The target is the SMa0974 family conjugal transfer regulator from Mesorhizobium.

Target sequence: MSKYAAEALVTTPDAGRVRERVCARSREYCNHIAVIGTDTLLQIAEGSATLRPTDEGLRFRVEAMSLVTFYAIRTLVQGSLSATDVAFGESVEWRPVEGGSEDDLTSGGEAKFRGDLNL

Starting nanobody, numbered sequentially: QVQLQESGGGLVQAGGSLRLSCAASGSLSSFKVVGWYRQAPGKQRELVAVIFRTLLYYADSVKGRFTISRDNAKNTVYLQMDSLRPEDTAVYYCNAVQYVDEYHQYWGQGTQVTVSS

Predicted structure:
């Protein structure tokens, strides 16, 4: 099964300030927040959001193993951006990307259920 | 092992309402993210709504008509469906994600919702 991943860029000359506000508004949802180089990683449920300052603004990458978690994280990021500045929330365009590790029925986090959902 | 069971589906006229329930066999408090999907015949399963603490997501097609809610004391997540339309006809599935010490994803068997014009 493919993992879900998407990216977005918010154009701003003040990426650091936007990052700080997104982190503050997201903190109650995070299991953990880490700084790795210039990146800020928000661990949220079984997924993550990575915030990277760039010359153009603030780049987001959202990843999750489940679609419900994936949309939860995207909703959180976009809501946090809208709360910072309505224009940022309105400008968010999520672009799908290839996820990390692909769907693998042997993974320790494998989700097998009654009623296989592959149709 | 946790099992999820949906209920509350049925036949209803357009404009009517139904309330779906998703009951968990174990403690629902261990699930951080819970959602509802639906699948109409011959179509791909689509995400309808998600609840994560107080954060709520709704697909555009159901915004303003559907409400997801959660009652941990009853181990149940609800989907209140108002102003139903024929295009809401589908099998509705509950999905829950558990992340305590490792990742687990659980699905219910589904409940049929049929909306007649």
């Amino acid at each position: 099964m493919s993992k879900y991943a998407a990216e977005a860029l918010v154009t701003t000359p003040d990426a650091g300030r936007v990052r700080e506000r997104v982190c503050a508004r997201s903190r109650e949802y995070c299991n953990h927040i880490a700084v790795i180089g210039t990146d800020t990683l928000l661990q949220i449920a079984e997924g993550s959001a990575t915030l990277r300052p760039t010359d153009e603004g603030l780049r987001f990458r959202v990843e999750a193993m489940s679609l419900v978690t994936f949309y939860a994280i995207r909703t959180l990021v976009q809501g946090s951006l809208s709360a910072t500045d309505v224009a940022f929330g309105e400008s968010v365009e999520w672009r799908p990307v290839e996820g990390g590790s692909e769907d693998d029925l042997t993974s320790g986090g494998e989700a097998k259920f009654r009623g296989d959902l592959n149709l | 092992q946790v099992q999820l069971q949906e209920s509350g589906g049925g036949l209803v006229q357009a404009g009517g309402s139904l309330r779906l329930s998703c009951a968990a066999s174990g403690s629902l408090s261990s699930f951080k993210v819970v959602g509802w999907y639906r699948q109409a015949p011959g179509k791909q399963r689509e995400l309808v709504a998600v609840i994560f603490r107080t954060l709520l997501y709704y697909a555009d097609s159901v915004k303003g008509r559907f409400t997801i809610s959660r009652d941990n004391a009853k181990n149940t997540v609800y989907l209140q469906m108002d102003s139903l339309r024929p295009e809401d006809t589908a099998v509705y599935y509950c999905n829950a994600v558990q992340y305590v010490d490792e990742y687990h994803q659980y699905w219910g068997q589904g409940t049929q919702v049929t909306v007649s014009s």

All structures and binding effects described here are computed, not measured.

## Design 1: Val33Tyr and Gln105Arg

The binder's Val33, in CDR1, rests against target Val68, while its Gln105, in CDR3, only grazes target Ser66. The predicted verdict on Val33Tyr with Gln105Arg is greatly reduced binding. No reliable complex emerges, so the starting design remains the incumbent, the best so far. Tyrosine may be too bulky here, although the new arginine could also be responsible.

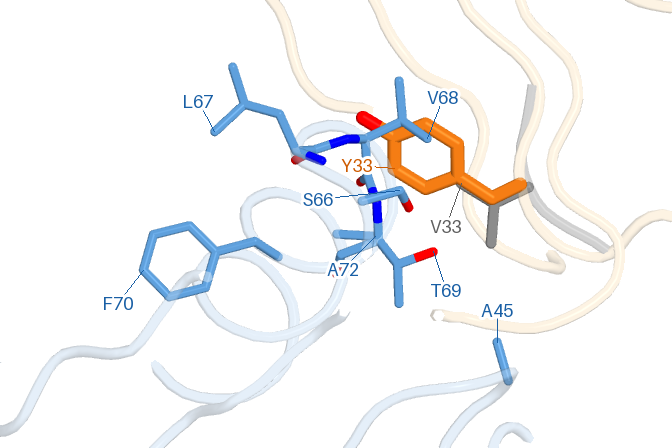
Val33Tyr superimposed near target Val68, Thr69 and Ala72, with the old side chain gray, the new one orange and the target blue. Dashes in these pictures mark polar contacts in a single prediction; the text counts only contacts that most of the models share.

## Design 2: Val33Ile and Leu56Thr

Val33Ile lengthens the binder side chain on target Val68, and Leu56Thr replaces a CDR2 residue that brushes target Thr75. Of the incumbent and this variant, the better predicted binder is the variant, so both mutations are carried forward. The binder shifts, and Ile33 reaches target Thr69 and Ala72 as well as Val68, while Thr56 stays peripheral. The extra carbon plausibly fills space against the target helix, though the two mutations are not tested separately.

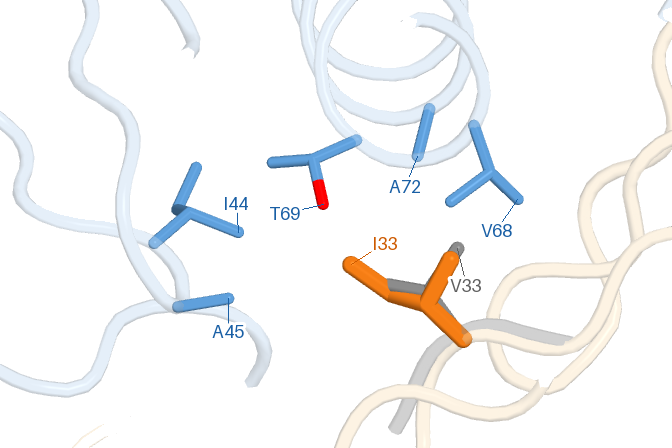
Val33Ile in an overlay beside target Val68, Thr69 and Ala72.

## Design 3: Ile33Thr and Tyr57Arg

The binder's Ile33 covers target Val68, Thr69 and Ala72, and its Tyr57, in CDR2, lies against target Tyr71. Ile33Thr with Tyr57Arg seems, by prediction, to hurt binding badly. The complex cannot be modelled with confidence. Both mutations put more polar groups where hydrophobic contacts were, and either could explain the loss.

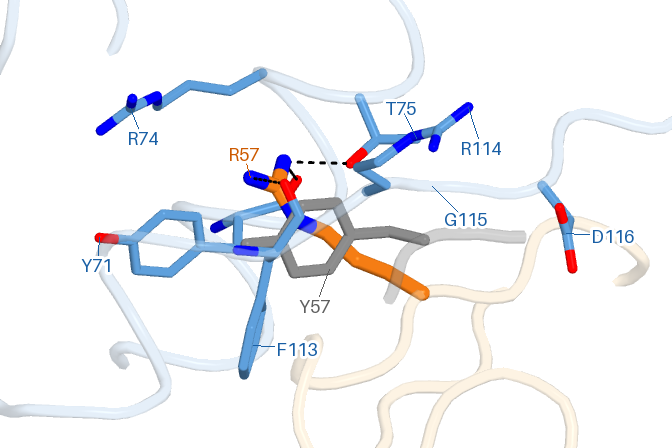
Tyr57Arg near target Tyr71, Arg74 and Thr75.

## Design 4: Gly35Ala and Tyr57Val

Gly35Ala adds a methyl group where the binder's CDR1 skims target Val68, and Tyr57Val removes the ring that meets target Tyr71. It seems that this pair, placed in the incumbent, is unfavorable to predicted binding. Ala35 now contacts target Val68, and Val57 touches target Tyr71, Thr75 and Gly115. However, the binder moves, and its framework Tyr37 loses both target Leu67 and a hydrogen bond to the Val68 backbone. The new contacts apparently do not repay those losses.

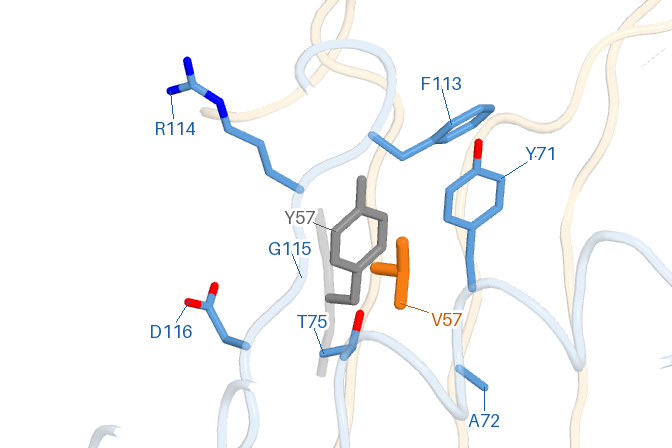
Tyr57Val near target Tyr71, Thr75 and Gly115.

## Design 5: Leu55Thr and Tyr57Ser

In the binder's CDR2, Leu55 sits on target Tyr29 and Leu76, and Tyr57 on target Tyr71. Our model estimates that Leu55Thr with Tyr57Ser sharply diminishes binding. Thr55 merely grazes target Thr75, while Ser57 hydrogen-bonds to it but leaves Tyr71. One hydrogen bond is probably poor compensation for so much nonpolar surface, since polar groups must give up water to form it.

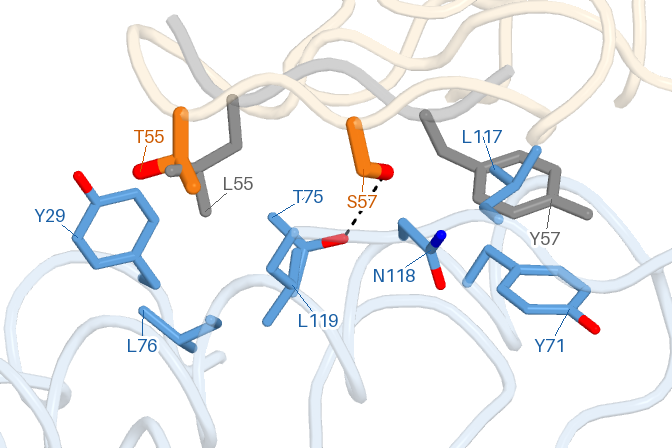
Leu55Thr and Tyr57Ser among target Tyr29, Tyr71, Thr75 and Leu76.

## Design 6: Gly35Val and Arg53Ile

The binder's Gly35 lies just beside target Val68. Its Arg53, in CDR2, leans on target Tyr29 and hydrogen-bonds to the Glu28 backbone. Once Gly35Val and Arg53Ile are made, the predicted interaction is severely undermined. Ile53 keeps Tyr29 but loses the hydrogen bond. Val35 contacts target Val68, while binder Tyr37 loses it and Leu47 loses target Leu67, suggesting that bulk at position 35 displaces the framework.

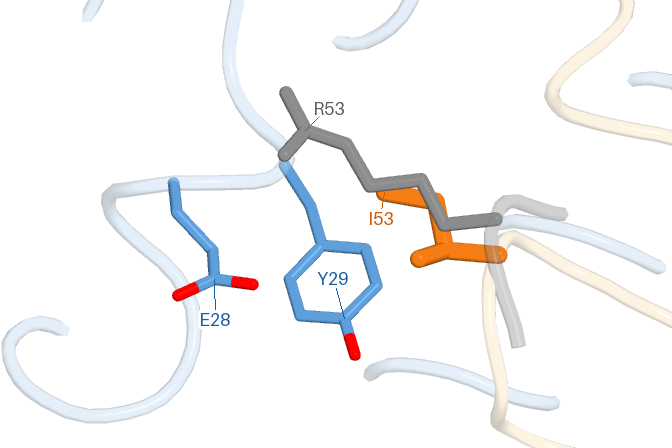
Arg53Ile beside target Glu28 and Tyr29.

## Design 7: Phe52Ile and Tyr103Arg

The binder's Phe52, in CDR2, nestles among target Tyr29, Ile44, Ala72 and Leu76, and its Tyr103, in CDR3, rests on target Glu46. The computed verdict on Phe52Ile with Tyr103Arg is reduced binding. Ile52 no longer reaches target Ile44, perhaps being too short to span this hydrophobic patch. Arg103 finds no stable partner, a reminder that a nearby opposite charge does not guarantee a salt bridge.

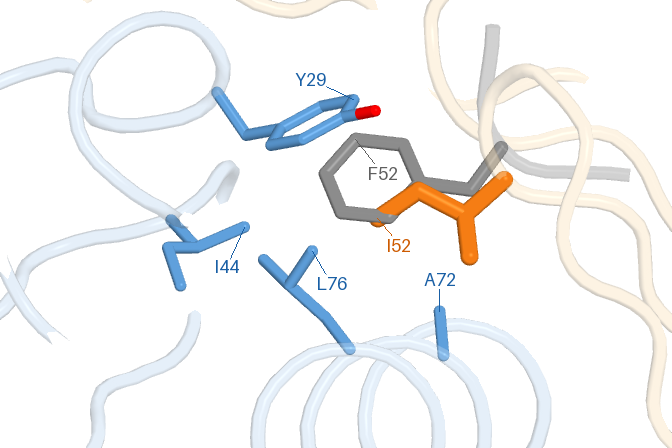
Phe52Ile among target Tyr29, Ile44, Ala72 and Leu76.

## Design 8: Ser30Arg and Tyr103Val

Ser30Arg changes a binder CDR1 residue with no lasting target contact, and Tyr103Val shrinks the one on target Glu46. Between the incumbent and this variant, the prediction favors the variant, which becomes the incumbent with both mutations. Arg30 makes no lasting contact either, but Val103 touches target Ala45 as well as Glu46. The binder shifts: its Tyr99 gains target Ile44 and a hydrogen bond to the Tyr29 backbone, and its Arg53 settles against target Glu28. The smaller valine may let CDR3 seat better, though Arg30 could contribute indirectly.

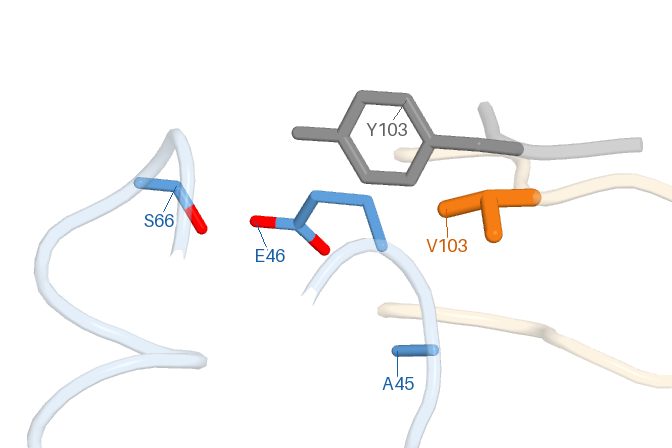
Tyr103Val near target Ala45, Glu46 and Ser66.

## Design 9: Phe52Met and Leu55Val

Phe52Met replaces the binder ring that spans target Tyr29, Ile44, Ala72 and Leu76. Leu55Val shortens a neighbor now touching target Tyr29, Thr75 and Leu76. In the prediction, the pair seems to hurt binding. Met52 misses target Ile44, and Val55 keeps only Thr75. Both remain hydrophobic, so shape and reach probably matter too.

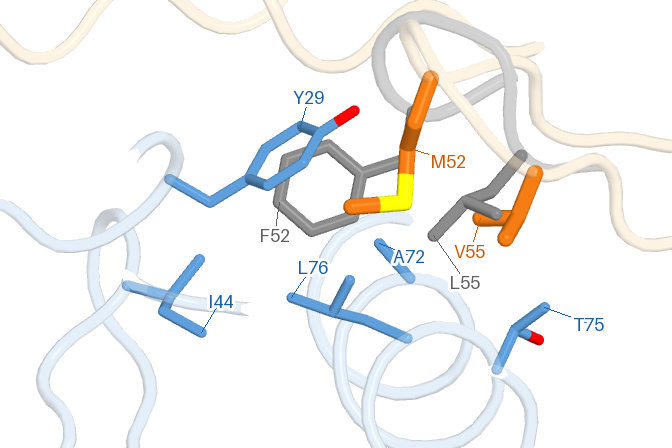
Phe52Met and Leu55Val among target Tyr29, Ile44, Thr75 and Leu76.

## Design 10: Phe52Tyr and Val103Arg

Phe52Tyr adds a hydroxyl to the binder ring in that same hydrophobic patch, and Val103Arg puts a charge where the binder meets target Ala45 and Glu46. Placed in the incumbent, these mutations appear strongly unfavorable to modelled binding. Tyr52 hydrogen-bonds to the target Tyr29 backbone but leaves Ala72 and Leu76, while binder Tyr99 loses its own bond to that backbone. Arg103 again finds no partner. Either mutation could be unsettling the interface.

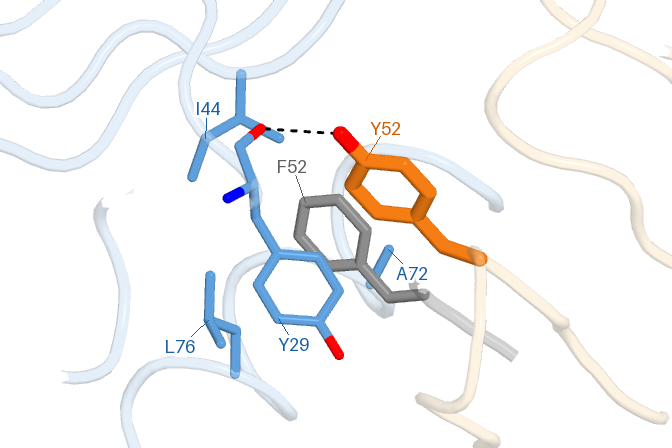
Phe52Tyr near target Tyr29, Ile44, Ala72 and Leu76.

## Design 11: Gly35His and Phe52Leu

Gly35His introduces a ring where the binder passes close to target Val68, and Phe52Leu removes the one between target Tyr29 and Ala72. Our model estimates that together they greatly diminish binding. No dependable binding arrangement is found. Crowding at position 35 and poorer filling at 52 are both plausible causes.

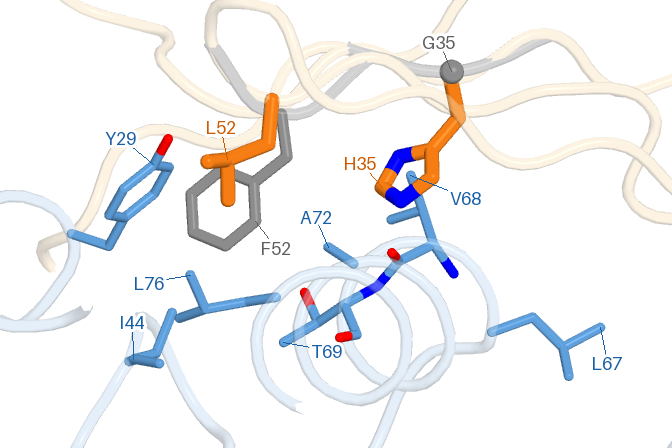
Gly35His and Phe52Leu superimposed near target Tyr29, Ile44, Val68 and Ala72.

## Design 12: Ile33Thr and Phe52Asp

The binder's Ile33 touches target Val68 and Ala72, and its Phe52 shares Ala72 while also covering target Tyr29, Ile44 and Leu76. Once Ile33Thr and Phe52Asp are made, the computed interaction is drastically weakened. The binder has no trustworthy placement. Burying a carboxylate among nonpolar residues is generally costly, and threonine probably weakens the adjoining contact.

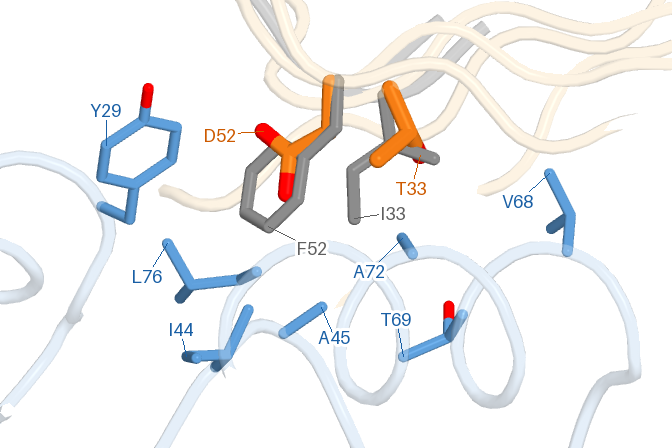
Ile33Thr and Phe52Asp superimposed near target Tyr29, Ile44, Val68 and Ala72.

## Design 13: Tyr99Met and Gln105Thr

In CDR3, the binder's Tyr99 contacts target Asn31, Ile44 and Ala45, hydrogen-bonding to the Tyr29 backbone and, through its own backbone, to Asn31. Binder Gln105 now hydrogen-bonds to target Ser66. The predicted verdict on Tyr99Met with Gln105Thr is essentially unchanged binding, so the incumbent stays. Met99 keeps Ile44, Ala45 and the bond to Asn31, while Thr105 has no steady contact. The two lost side-chain hydrogen bonds thus appear dispensable.

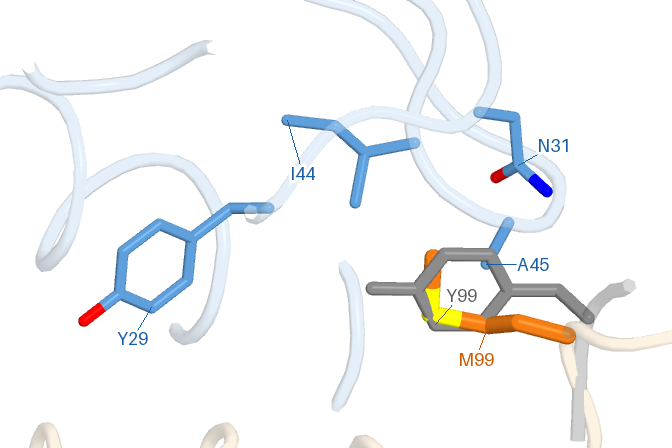
Tyr99Met near target Tyr29, Asn31, Ile44 and Ala45.

## Design 14: Phe52Trp and Leu55Val

Phe52Trp enlarges the binder ring in the hydrophobic patch, while Leu55Val trims the side chain on target Tyr29, Thr75 and Leu76. Of the two designs, the incumbent is expected to bind better. Trp52 keeps all of phenylalanine's partners, but Val55 loses target Leu76, and binder Ile33 slips off target Val68. The larger ring may nudge the binder aside, or the shorter valine may account for the loss.

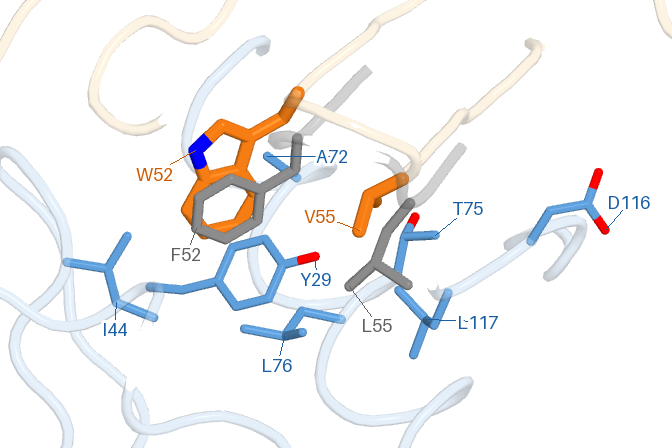
Phe52Trp and Leu55Val among target Tyr29, Ile44, Ala72 and Leu76.

## Design 15: Leu55Pro and Tyr57Ser

Leu55Pro and Tyr57Ser replace the binder side chains that cover target Tyr29, Thr75 and Leu76, and target Tyr71, respectively. The combination seems to hurt computed binding. Both new residues touch target Thr75, Ser57 with a hydrogen bond, and they reach Leu119 and Phe113 in the target's C-terminal tail. These contacts apparently cannot replace those lost with Tyr29, Tyr71 and Leu76.

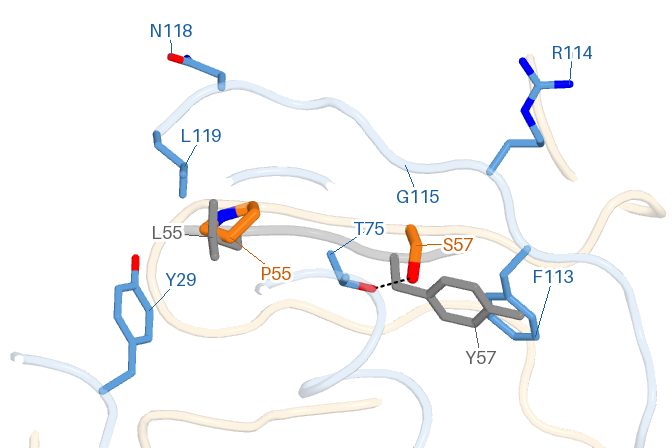
Leu55Pro and Tyr57Ser near target Tyr29, Thr75, Phe113 and Leu119.

## Design 16: Phe52Tyr and Arg53Ser

The binder's Phe52 fills the hydrophobic patch, and its Arg53 lies along target Tyr29 and now forms a salt bridge with Glu28. It seems that Phe52Tyr with Arg53Ser is unfavorable to predicted binding. This time Tyr52 retains all of phenylalanine's partners, whereas Ser53 keeps target Tyr29 but loses Glu28. The missing salt bridge is the most visible explanation, though burying the hydroxyl may also cost something.

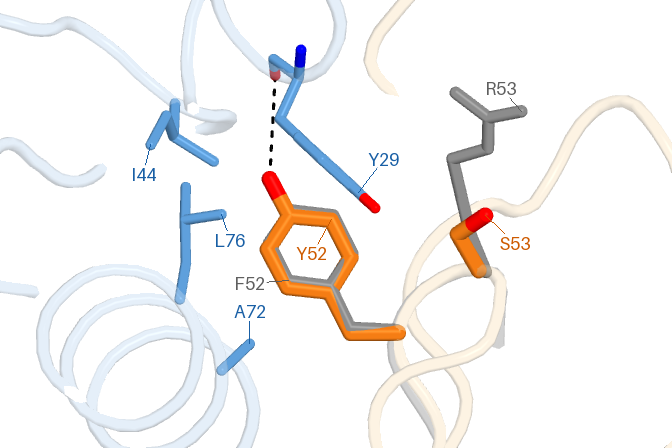
Phe52Tyr and Arg53Ser in an overlay near target Tyr29, Ile44, Ala72 and Leu76.

## Design 17: Val34Leu and Tyr57Ile

The binder's Val34, in CDR1, scarcely meets target Val68, while its Tyr57 rests on target Tyr71. Our model estimates that Val34Leu with Tyr57Ile greatly diminishes binding. Leu34 has no steady contact, and Ile57 trades Tyr71 for target Ala72, Thr75, Phe113 and Gly115. Binder Tyr37 loses the same contacts as in design 4, hinting that the ring at 57 helps hold the binder in register.

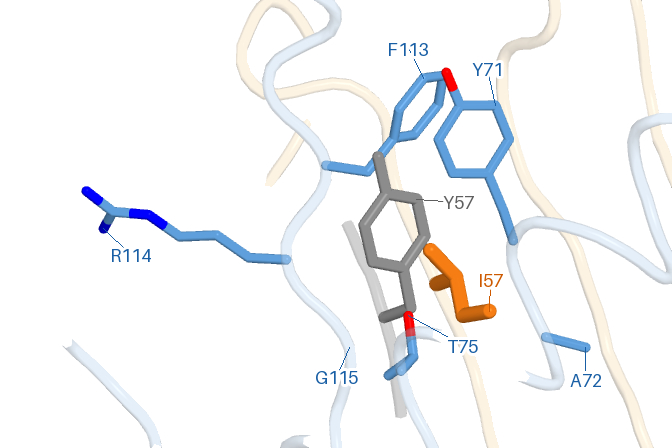
Tyr57Ile near target Tyr71, Ala72, Thr75 and Phe113.

## Design 18: Val100Ser and His104Tyr

In the binder's CDR3, Val100 only brushes target Asn31, and His104 has no persistent partner. Once Val100Ser and His104Tyr are made, the predicted interaction is about as strong as in the incumbent, which is retained. Neither new residue engages the target further, so these positions probably contribute little.

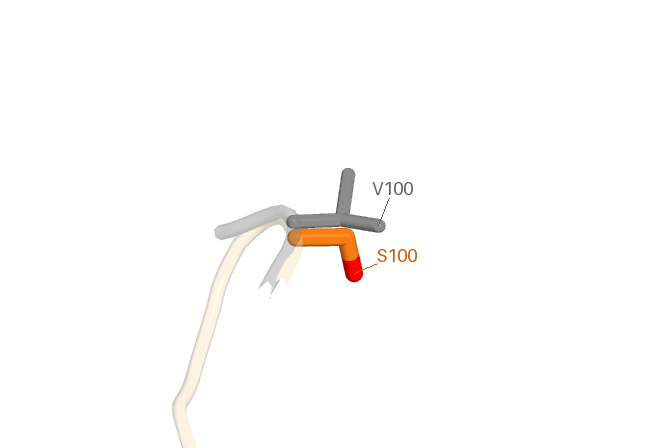
Val100Ser, with no target residue close enough to be drawn.

## Design 19: Val34Leu and Gln105Ser

Val34Leu changes the binder residue that skims target Val68, and Gln105Ser shortens the one bonded to target Ser66. The computed verdict is practically unchanged binding, and the incumbent stands. Leu34 stays marginal, and Ser105 loses the hydrogen bond, again at no apparent cost. That Val34Leu is tolerated here points to Tyr57Ile as the main problem in design 17.

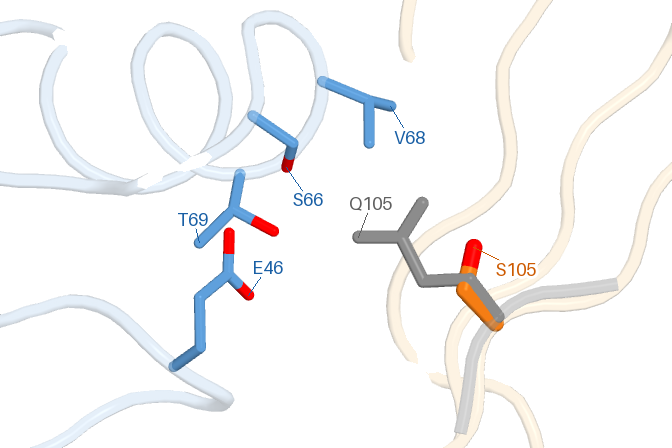
Gln105Ser near target Glu46, Ser66, Val68 and Thr69.

## The overall best design

Design 8, carrying Ser30Arg, Val33Ile, Leu56Thr and Tyr103Val, is predicted to bind far better than the starting nanobody, with a confidently modelled interface.

Its sequence: QVQLQESGGGLVQAGGSLRLSCAASGSLSRFKIVGWYRQAPGKQRELVAVIFRTLTYYADSVKGRFTISRDNAKNTVYLQMDSLRPEDTAVYYCNAVQYVDEVHQYWGQGTQVTVSS

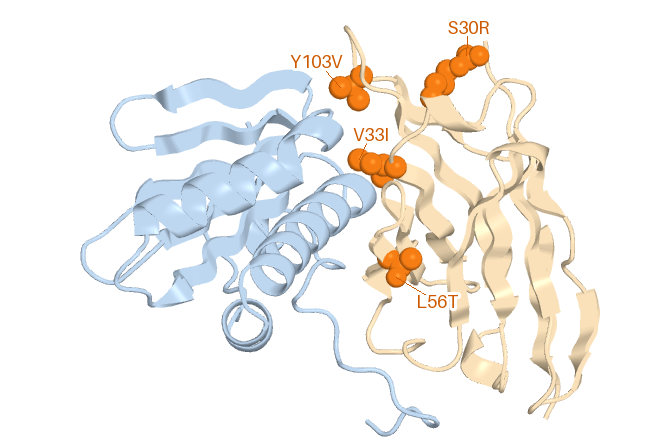
The whole final complex, with the target pale blue, the binder pale orange and the side chains that differ from the start as orange spheres.

## What this target wants

Because the mutations come in pairs, preferences at single positions are inferences. The predictions favor hydrophobic coverage of the target helix running through Leu67, Val68, Tyr71, Ala72 and Leu76. On the binder, that means isoleucine at 33, the unaltered Tyr37, Leu47 and Val50, and tyrosine at 57 against target Tyr71. Phenylalanine at 52 and leucine at 55 extend the coverage to target Tyr29, with the ring also reaching Ile44.

Around this core, they favor binder Arg53 paired with target Glu28, tyrosine or methionine at 99 against target Ile44 and Ala45, and a compact valine at 103. Binder positions 34, 100, 104 and 105 appear tolerant of the modest changes tried.

The predictions disfavor designs that enlarge binder Gly35, put polar residues at 33 or 52, shorten Leu55, remove the ring at 57 or place arginine at 103. New contacts with the target's tail do not rescue designs that give up the hydrophobic core.